The target is a CENP-V/GFA domain-containing protein from Geminigeraceae.

Target sequence: MSSYSCICGKVKVEYSGNPMFVAYCHCVECRKTCAAPYFHGSGFPKDNVKIVNGESTGSFAAKQMPRHFCKDCGTYVYGNAGEFYVLPCGLMDKPPAAQFHIWTSEKAIPVLPEDGLPRFEQGPK

Starting nanobody, numbered sequentially along the chain: QVQLVESGGGLVQAGDSLRLSCAASGRTSRILVMGWFRQAPGKERERVASIIVEIDLPDYADSVKGRFTISRDNAKRTLYLQMNTLKPEDTAVYYCAAVDSSYFMYWGQGTQVTVSS

Modelled complex:
Amino acid sequence: MSSYSCICGKVKVEYSGNPMFVAYCHCVECRKTCAAPYFHGSGFPKDNVKIVNGESTGSFAAKQMPRHFCKDCGTYVYGNAGEFYVLPCGLMDKPPAAQFHIWTSEKAIPVLPEDGLPRFEQGPK
Amino acid sequence: QVQLVESGGGLVQAGDSLRLSCAASGRTSRILVMGWFRQAPGKERERVASIIVEIDLPDYADSVKGRFTISRDNAKRTLYLQMNTLKPEDTAVYYCAAVDSSYFMYWGQGTQVTVSS
């Protein structure tokens, strides 16, 4: 059992087991959600995640999934994709290694790291 | 935009094996993860197994580790679940699922697996 909290400590996310996937997402929505040049996120099955004090979160509907943040401190704590949650790896003490890059067509950094990971453009719409 | 069609379900005895198939069609090039979920009567749907498509990295729920194997045939765009040493508690509707690079989740119609004691 692992956990992380928002900055103020009111919202805690407990999680267990292995993620379904771990990605660096370069899409504009993720970058704006985190105010960061890319997002390191991990998908966990709903049954492996417990949101403690979830009533202290606000949320907004985004194109990809509802995104939840602490109402008091603003920390982005998870995305709700229905049968799984997307957990911000930057809040974890021991983040899992990313397995691929997605939405590289929207990257903010000019050159992606030479990490050997598969890269997926979303392509033109 | 992605269609998933399961097959291979049926009625078997405890200890038997069964292989499920899931044919994927449509815009499959952006699928990151495919997997199998199941739902028993009166229970929530739960993940059984998943596989990261690009690197063929599988993961399993604890309840099926060592008994079930997820695999893919990339040329046929087909996902498999080999289920060995079946138990009555494996009785459920099994759903194929896929997650694309935008985190949209696609579902098949489900196939019934019934394991009698």
């Amino acid at each position: 059992m692992s956990s992380y909290s928002c900055i103020c400590g009111k919202v805690k996310v407990e999680y267990s087991g292995n993620p379904m996937f771990v990605a660096y997402c370069h899409c504009v929505e993720c970058r704006k959600t985190c105010a960061a040049p890319y997002f390191h996120g991990s998908g966990f099955p709903k049954d492996n995640v417990k949101i403690v004090n979830g009533e202290s979160t606000g949320s907004f509907a985004a194109k990809q999934m509802p995104r939840h943040f602490c109402k008091d401190c603003g920390t982005y704590v998870y995305g709700n994709a229905g049968e799984f949650y997307v957990l911000p790896c930057g809040l974890m003490d021991k983040p899992p290694a990313a397995q691929f890059h997605i939405w590289t067509s929207e990257k903010a950094i000019p050159v992606l790291p030479e990490d050997g990971l598969p890269r997926f453009e979303q392509g033109p719409k | 935009q992605v269609q998933l069609v399961e097959s291979g379900g049926g009625l078997v005895q405890a200890g038997d094996s069964l292989r499920l198939s899931c044919a994927a069609s449509g815009r499959t090039s952006r699928i990151l993860v495919m997997g199998w979920f199941r739902q028993a009567p009166g229970k929530e749907r739960e993940r059984v197994a998943s596989i990261i498509v690009e690197i063929d990295l599988p993961d399993y729920a604890d309840s099926v580790k060592g008994r079930f194997t997820i695999s893919r045939d990339n040329a046929k765009r087909t996902l498999y679940l080999q289920m060995n040493t079946l138990k009555p508690e494996d009785t459920a509707v099994y759903y194929c699922a896929a997650v694309d690079s935008s985190y949209f989740m696609y579902w098949g119609q489900g196939t019934q697996v019934t394991v009698s004691s």

All structures and outcomes here come from computation, so they are plausible predictions that no experiment has checked.

The first variant puts isoleucine in place of the nanobody's Leu32, in CDR1, and valine in place of Ile52, in CDR2. Both old residues touch the target's Phe100, with Leu32 also reaching Ile102 and Ile52 reaching Gln99. The pair is computed to be favorable and enters the working design. Both new side chains keep Phe100 and add the target's Phe21, while nanobody Val33 and Asp59 pick up target Met20 and Asn18, respectively. The reshaped hydrophobic pair probably fits the aromatic rings better, though neither mutation can take sole credit.

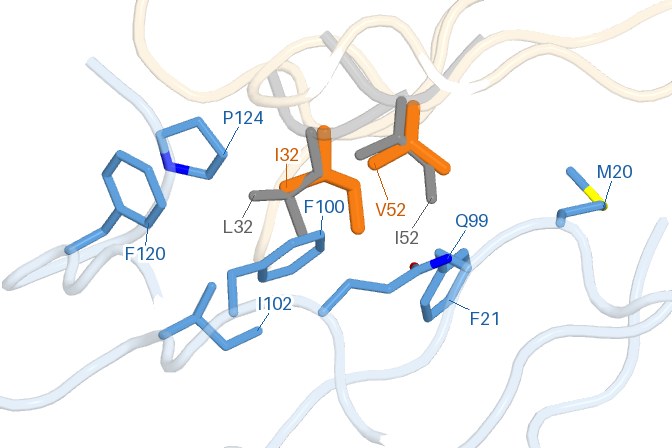
Isoleucine for Leu32 and valine for Ile52 near target Phe21 and Phe100, with old side chains gray, new ones orange and target residues blue. Dashes in these pictures mark polar contacts in a single prediction; the discussion ignores those that don't recur across predictions.

Next come valine in place of Ser29, leucine in place of Ile32 and aspartate in place of Ser50. Ser29 grazes the target's Gly123 to Lys125, Ile32 meets its Phe21, Phe100 and Pro124, and Ser50 skims its Met20. This combination is computed to be unfavorable. Val29 finds no lasting partner, Leu32 trades Phe21 and Pro124 for Ile102, and Asp50 lies against Met20. Losing Phe21 or setting a charge beside methionine could explain the cost.

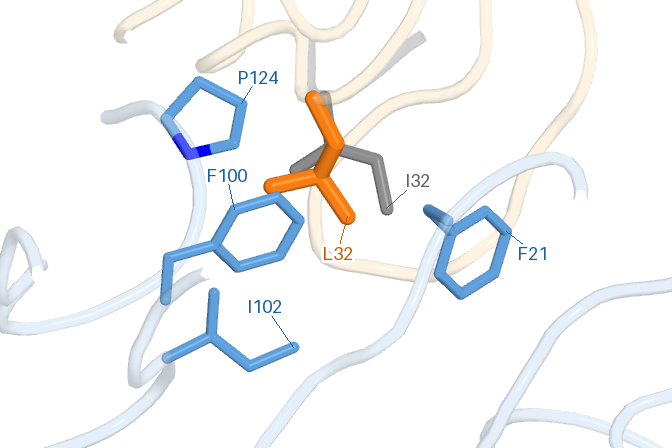
Leucine for Ile32, with target Phe21, Phe100, Ile102 and Pro124.

In CDR3, Ser101 rests on the target's Ile102 and hydrogen bonds to its Trp103 and Gln122. Lysine in place of this serine is computed to be strongly unfavorable, leaving no reliable binding arrangement. Lysine may be unable to reproduce the serine's close polar contacts, but there is no dependable structure to confirm that.

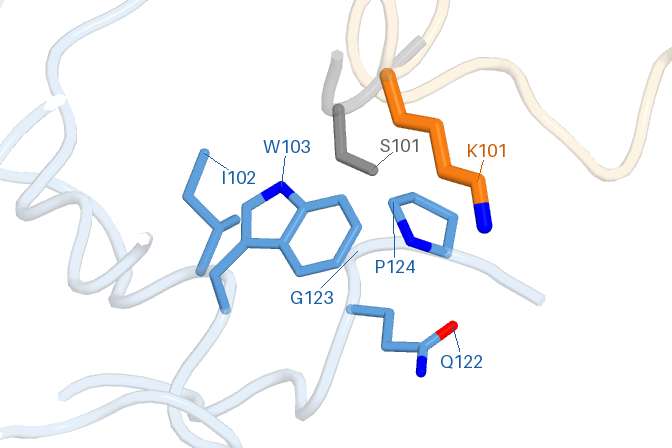
Lysine for Ser101, with target Ile102, Trp103 and Gln122.

Another variant has valine in place of Ile31, tyrosine in place of Ser102 and glycine in place of Tyr103. The first two old residues sit at the edge of the contact, whereas Tyr103 lies against the target's Phe21, Gln64, Met65, Phe84 and Val86. The result is computed to be highly unfavorable, and the nanobody cannot be placed with confidence. Removing the ring from that largely hydrophobic patch is the likeliest cause, although the other mutations may contribute.

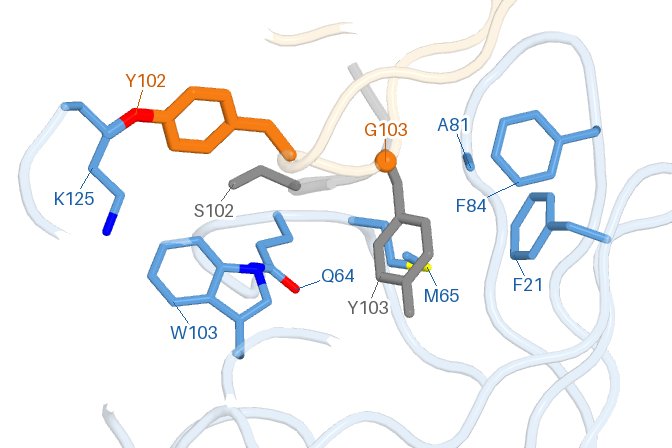
Glycine for Tyr103 and tyrosine for Ser102, with target Phe21, Gln64, Met65 and Phe84.

Aspartate in place of the same Tyr103 comes with asparagine in place of Asp59, which hydrogen bonds to the target's Asn18. Together they are computed to be very unfavorable, again without a trustworthy complex. Asparagine can still form hydrogen bonds, so suspicion falls mainly on the short, charged aspartate amid nonpolar side chains.

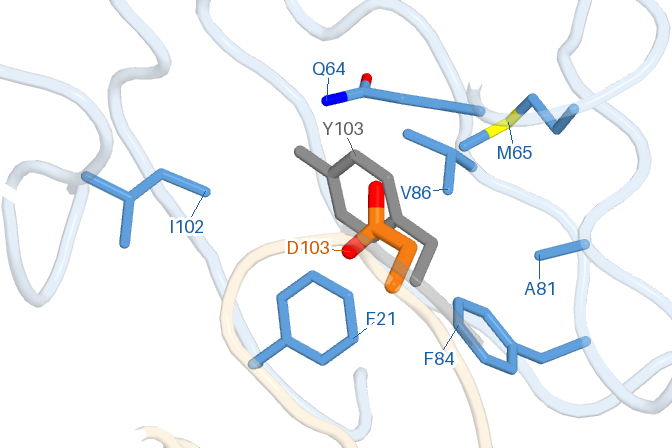
Aspartate for Tyr103, with target Phe21, Met65, Phe84 and Val86.

Phenylalanine in place of Tyr103 is tried alongside valine in place of Ile32 and alanine in place of Ser50, altering residues that border the target's Phe21 and Met20. The set is computed to be strongly unfavorable, and the nanobody shifts on the target. Phe103 stays in the hydrophobic patch but loses Gln64, and Val32 leaves the aromatic rings and only brushes Gln122. Nanobody Val33 and Asp59 also lose their earlier partners. The smaller residue at 32 or the missing tyrosine hydroxyl may be responsible.

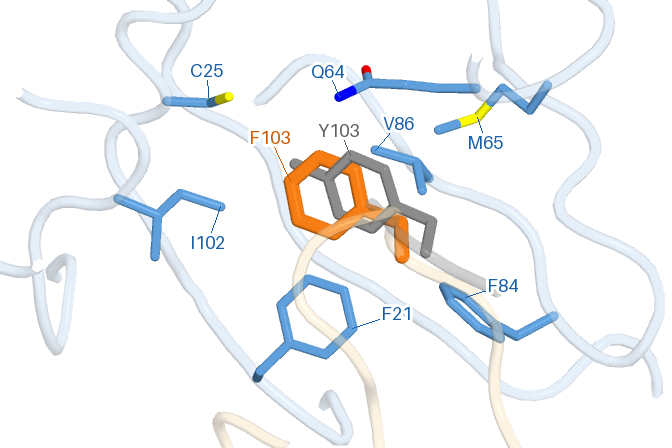
Phenylalanine for Tyr103, with target Phe21, Gln64, Met65 and Phe84.

The nanobody's Arg30, in CDR1, makes only glancing contact with the target's Pro124. Serine in place of Arg30 is computed to be about neutral, so the working design keeps arginine. The serine settles against Pro124, suggesting that the long, charged side chain adds little here.

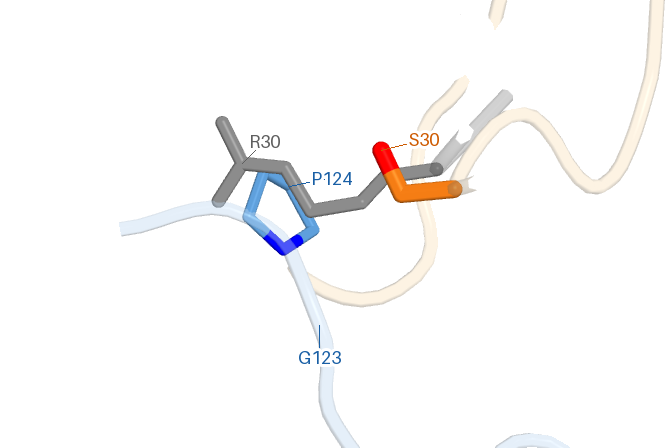
Serine for Arg30, with target Gly123 and Pro124.

The following variant carries valine in place of Ile55, arginine in place of Asp59 and arginine in place of Ser101. Ile55 touches the target's Gln99, Asp59 bonds to Asn18, and Ser101 bonds to Trp103 and Gln122. The net effect is computed to be roughly neutral, and nothing is carried forward. Val55 moves to Pro118, and Arg59 stays against Asn18 without the hydrogen bond. Arg101 keeps the Trp103 bond, lies along Phe120 and Gln122, and bonds to the backbone of Glu121. These replacement contacts may explain why arginine is tolerated in this company when lysine alone is not.

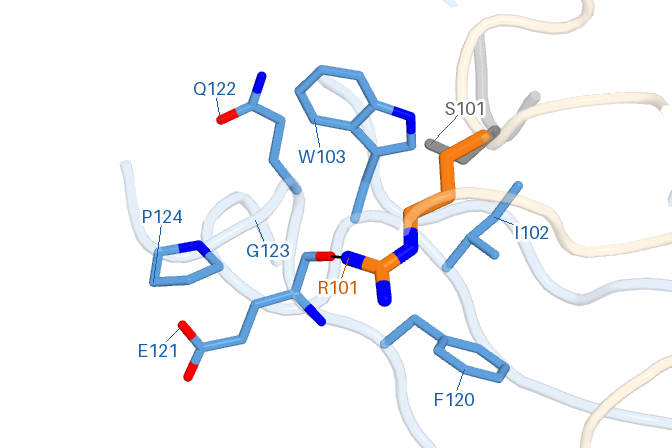
Arginine for Ser101, with target Trp103, Phe120, Glu121 and Gln122.

Tyrosine in place of Val33 and phenylalanine in place of Ser50 change a residue resting on the target's Met20 and Phe21 and another that skims Met20. The pairing is computed to be severely unfavorable, and no convincing complex emerges. Two added rings probably overcrowd the space around Met20.

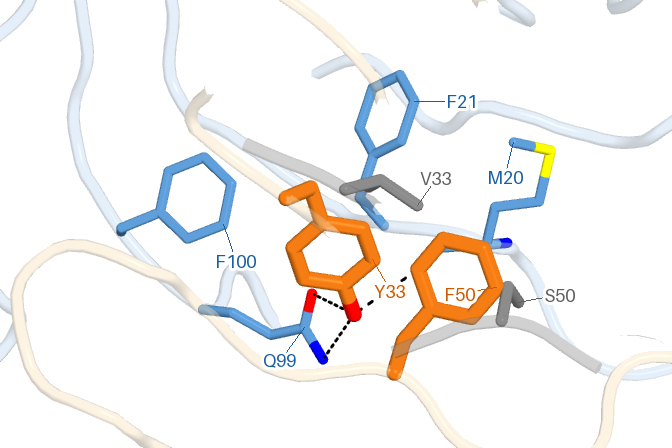
Tyrosine for Val33 and phenylalanine for Ser50, with target Met20 and Phe21.

Threonine in place of Ser101 adds a methyl group to the residue beside the target's Ile102, Trp103 and Gln122. This mutation is computed to be favorable and joins the working design. Thr101 keeps Ile102 and its backbone hydrogen bond to Trp103, and gains Phe120, though the Gln122 bond drops out here. The extra methyl likely improves hydrophobic packing while preserving a hydroxyl. Farther off, nanobody Glu44 forms a salt bridge with target Lys46, while nanobody Glu46 comes near the similarly charged Asp47.

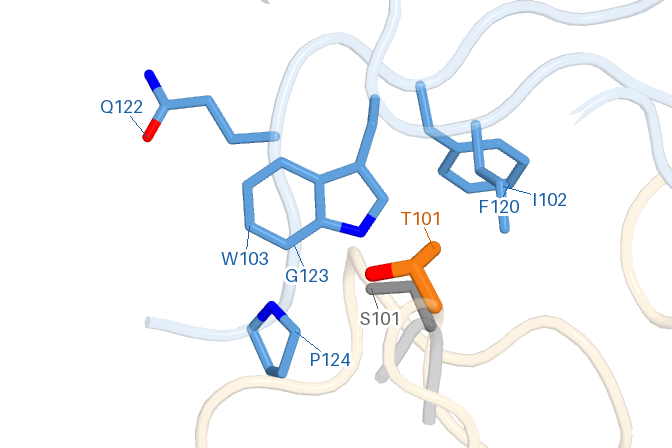
Threonine for Ser101, with target Ile102, Trp103 and Phe120.

Alanine in place of Val33 trims the side chain lying on the target's Met20 and Phe21. On its own, this is computed to be strongly unfavorable. Ala33 hardly reaches either residue, and the Glu44 salt bridge disappears. Valine's branches evidently fill space that alanine leaves empty.

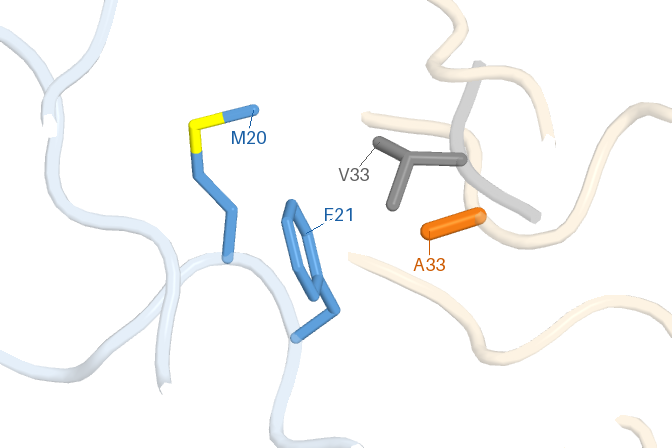
Alanine for Val33, with target Met20 and Phe21.

Ile32 now sits among the target's Phe21, Phe100 and Phe120, while nanobody Ser102 lightly touches target Gln64 and Trp103. Asparagine in place of Ile32 with glutamate in place of Ser102 is computed to be very unfavorable, with no dependable placement. A polar amide is probably a poor match for those phenylalanines, though the new charge may also matter.

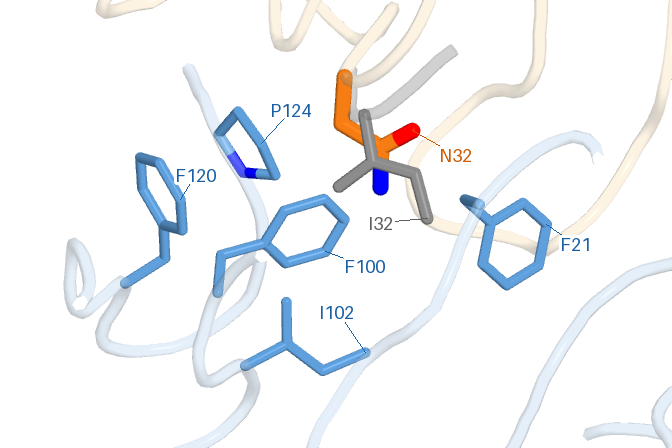
Asparagine for Ile32, with target Phe21, Phe100 and Phe120.

Lysine in place of Arg27, phenylalanine in place of Ile55 and serine in place of Val99 arrive together. Arg27 has no consistent partner, Ile55 touches the target's Gln99, and Val99, in CDR3, rests on the target's Phe84. The variant is computed to be highly unfavorable and yields no credible complex. Crowding at 55 and lost hydrophobic contact at 99 are both plausible causes.

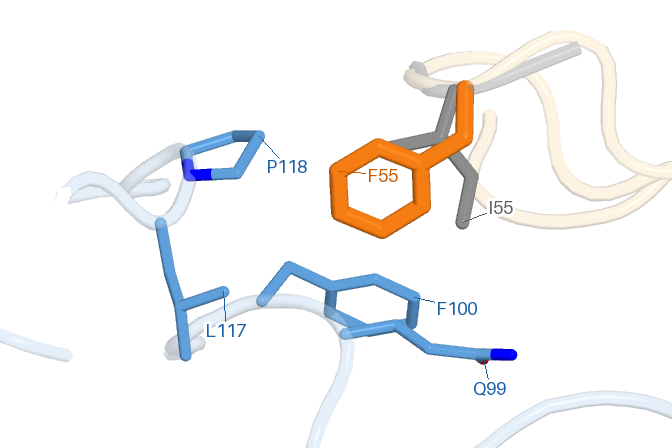
Phenylalanine for Ile55, overlaid on the earlier design's pose, with target Gln99, Phe100 and Pro118.

Glu54, in CDR2, lies against the target's Pro118 and Phe120. Tryptophan in place of Glu54 is computed to be unfavorable. The ring keeps Phe120 and reaches Phe100 and Pro124, but gives up Pro118. These contacts look reasonable and do not explain the loss, although bulk may play a part.

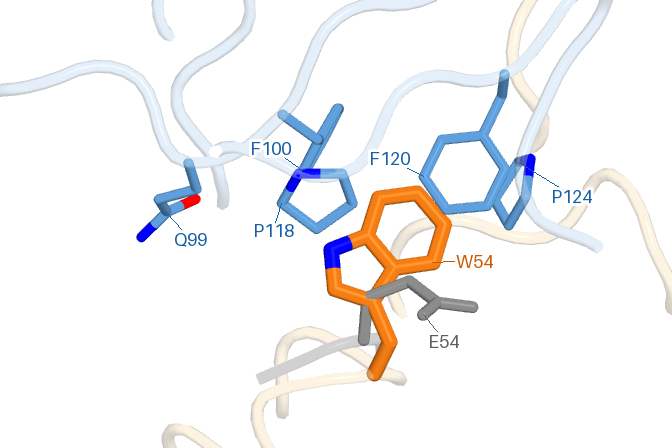
Tryptophan for Glu54, with target Phe100, Pro118, Phe120 and Pro124.

Lysine in place of Ile32, the residue among the target's phenylalanines, is paired with lysine in place of Leu57, which grazes target Gln99. The two are computed to be strongly unfavorable, leaving the binding arrangement uncertain. Burying a charge at position 32 is the more likely problem.

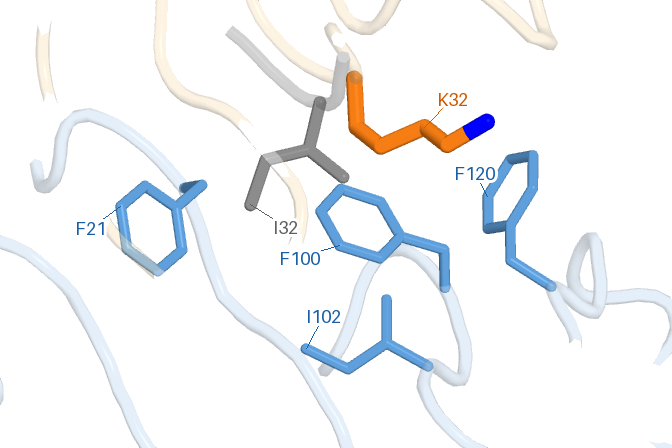
Lysine for Ile32, with target Phe21, Phe100 and Phe120.

Alanine in place of Thr101 removes both the hydroxyl and the methyl branch from beside the target's Ile102 and Phe120. The change is computed to be very unfavorable. Ala101 retains the backbone bond to Trp103 but touches Gln122 instead of those hydrophobic residues, and nanobody Arg45 loses its salt bridge to target Glu83. The backbone bond alone is apparently not enough.

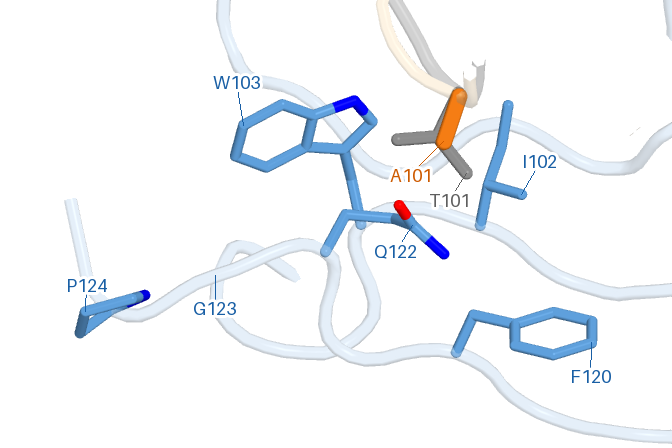
Alanine for Thr101, with target Ile102, Trp103, Phe120 and Gln122.

A further variant places tryptophan in place of Ser50, valine in place of Thr101 and histidine in place of Tyr103. The old residues border the target's Met20, the Ile102 and Phe120 pair, and the patch around Met65, respectively. This trio is computed to be severely unfavorable. Trp50 meets Met20, which nanobody Val33 loses. Val101 no longer bonds to Trp103, and His103 misses Gln64, Met65 and Ile102. Any of these losses could account for the outcome.

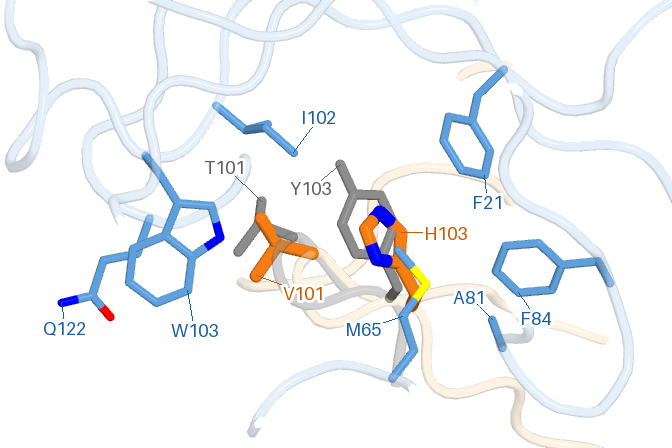
Histidine for Tyr103 and valine for Thr101, with target Phe21, Met65, Ile102 and Trp103.

Serine in place of Arg30 returns, now with asparagine in place of Ser50 and alanine in place of Glu54. Arg30 by now lies along the target's Gln122 to Pro124, Ser50 skims Met20, and Glu54 touches Pro118 and Phe120. The combination is computed to be favorable, and all three mutations are kept. Ser30 hydrogen bonds to the backbone of Gly123 and Asn50 to that of Met20, while Ala54 preserves its nonpolar contacts without a charge. Each could help, but serine alone was neutral earlier and the other two are never tested separately.

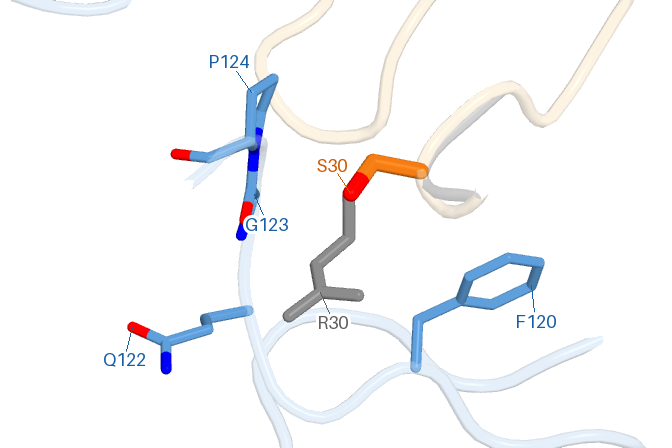
Serine for Arg30, with target Gln122, Gly123 and Pro124.

That variant is the best overall. It carries Ser30, Ile32, Asn50, Val52, Ala54 and Thr101, and is computed to be far more favorable than the starting nanobody, with a confidently modelled interface in which Thr101 also bonds to the backbone of target Gln122.

Final sequence: QVQLVESGGGLVQAGDSLRLSCAASGRTSSIIVMGWFRQAPGKERERVANIVVAIDLPDYADSVKGRFTISRDNAKRTLYLQMNTLKPEDTAVYYCAAVDTSYFMYWGQGTQVTVSS

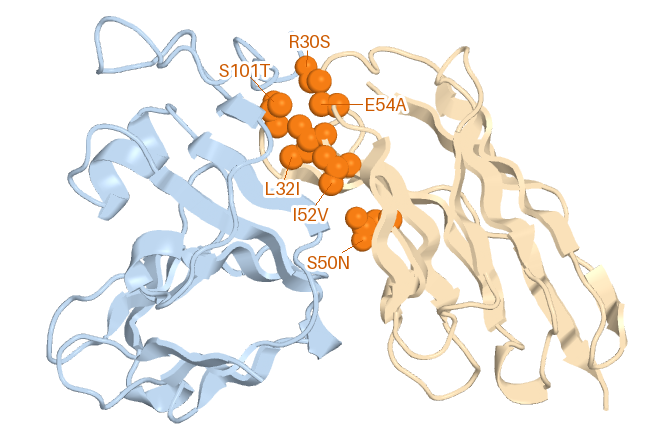
The whole final complex, with the target pale blue, the nanobody pale orange and side chains that differ from the start as orange spheres.

For this target, the predictions favor well-fitted hydrophobic side chains at the center. Nanobody Ile32 and Val52 cover the target's Phe21 and Phe100, and Val33 fills the space at Met20. Tyrosine is preferred at nanobody position 103, against target Phe21, Met65 and Phe84, although every replacement came with other mutations. At position 101, threonine does best, combining contact with target Ile102 and Phe120 with hydrogen bonding.

Around that center, the predictions favor modest side chains, on the evidence of one combined variant: serine at 30 and asparagine at 50 to meet the target's backbone, and alanine at 54. They argue against shrinking nanobody positions 33 or 101 to alanine, and against lysine at 101 or tryptophan at 54. Less directly, they also discourage polar or charged residues at 32, losing the tyrosine at 103, and large rings near the target's Met20.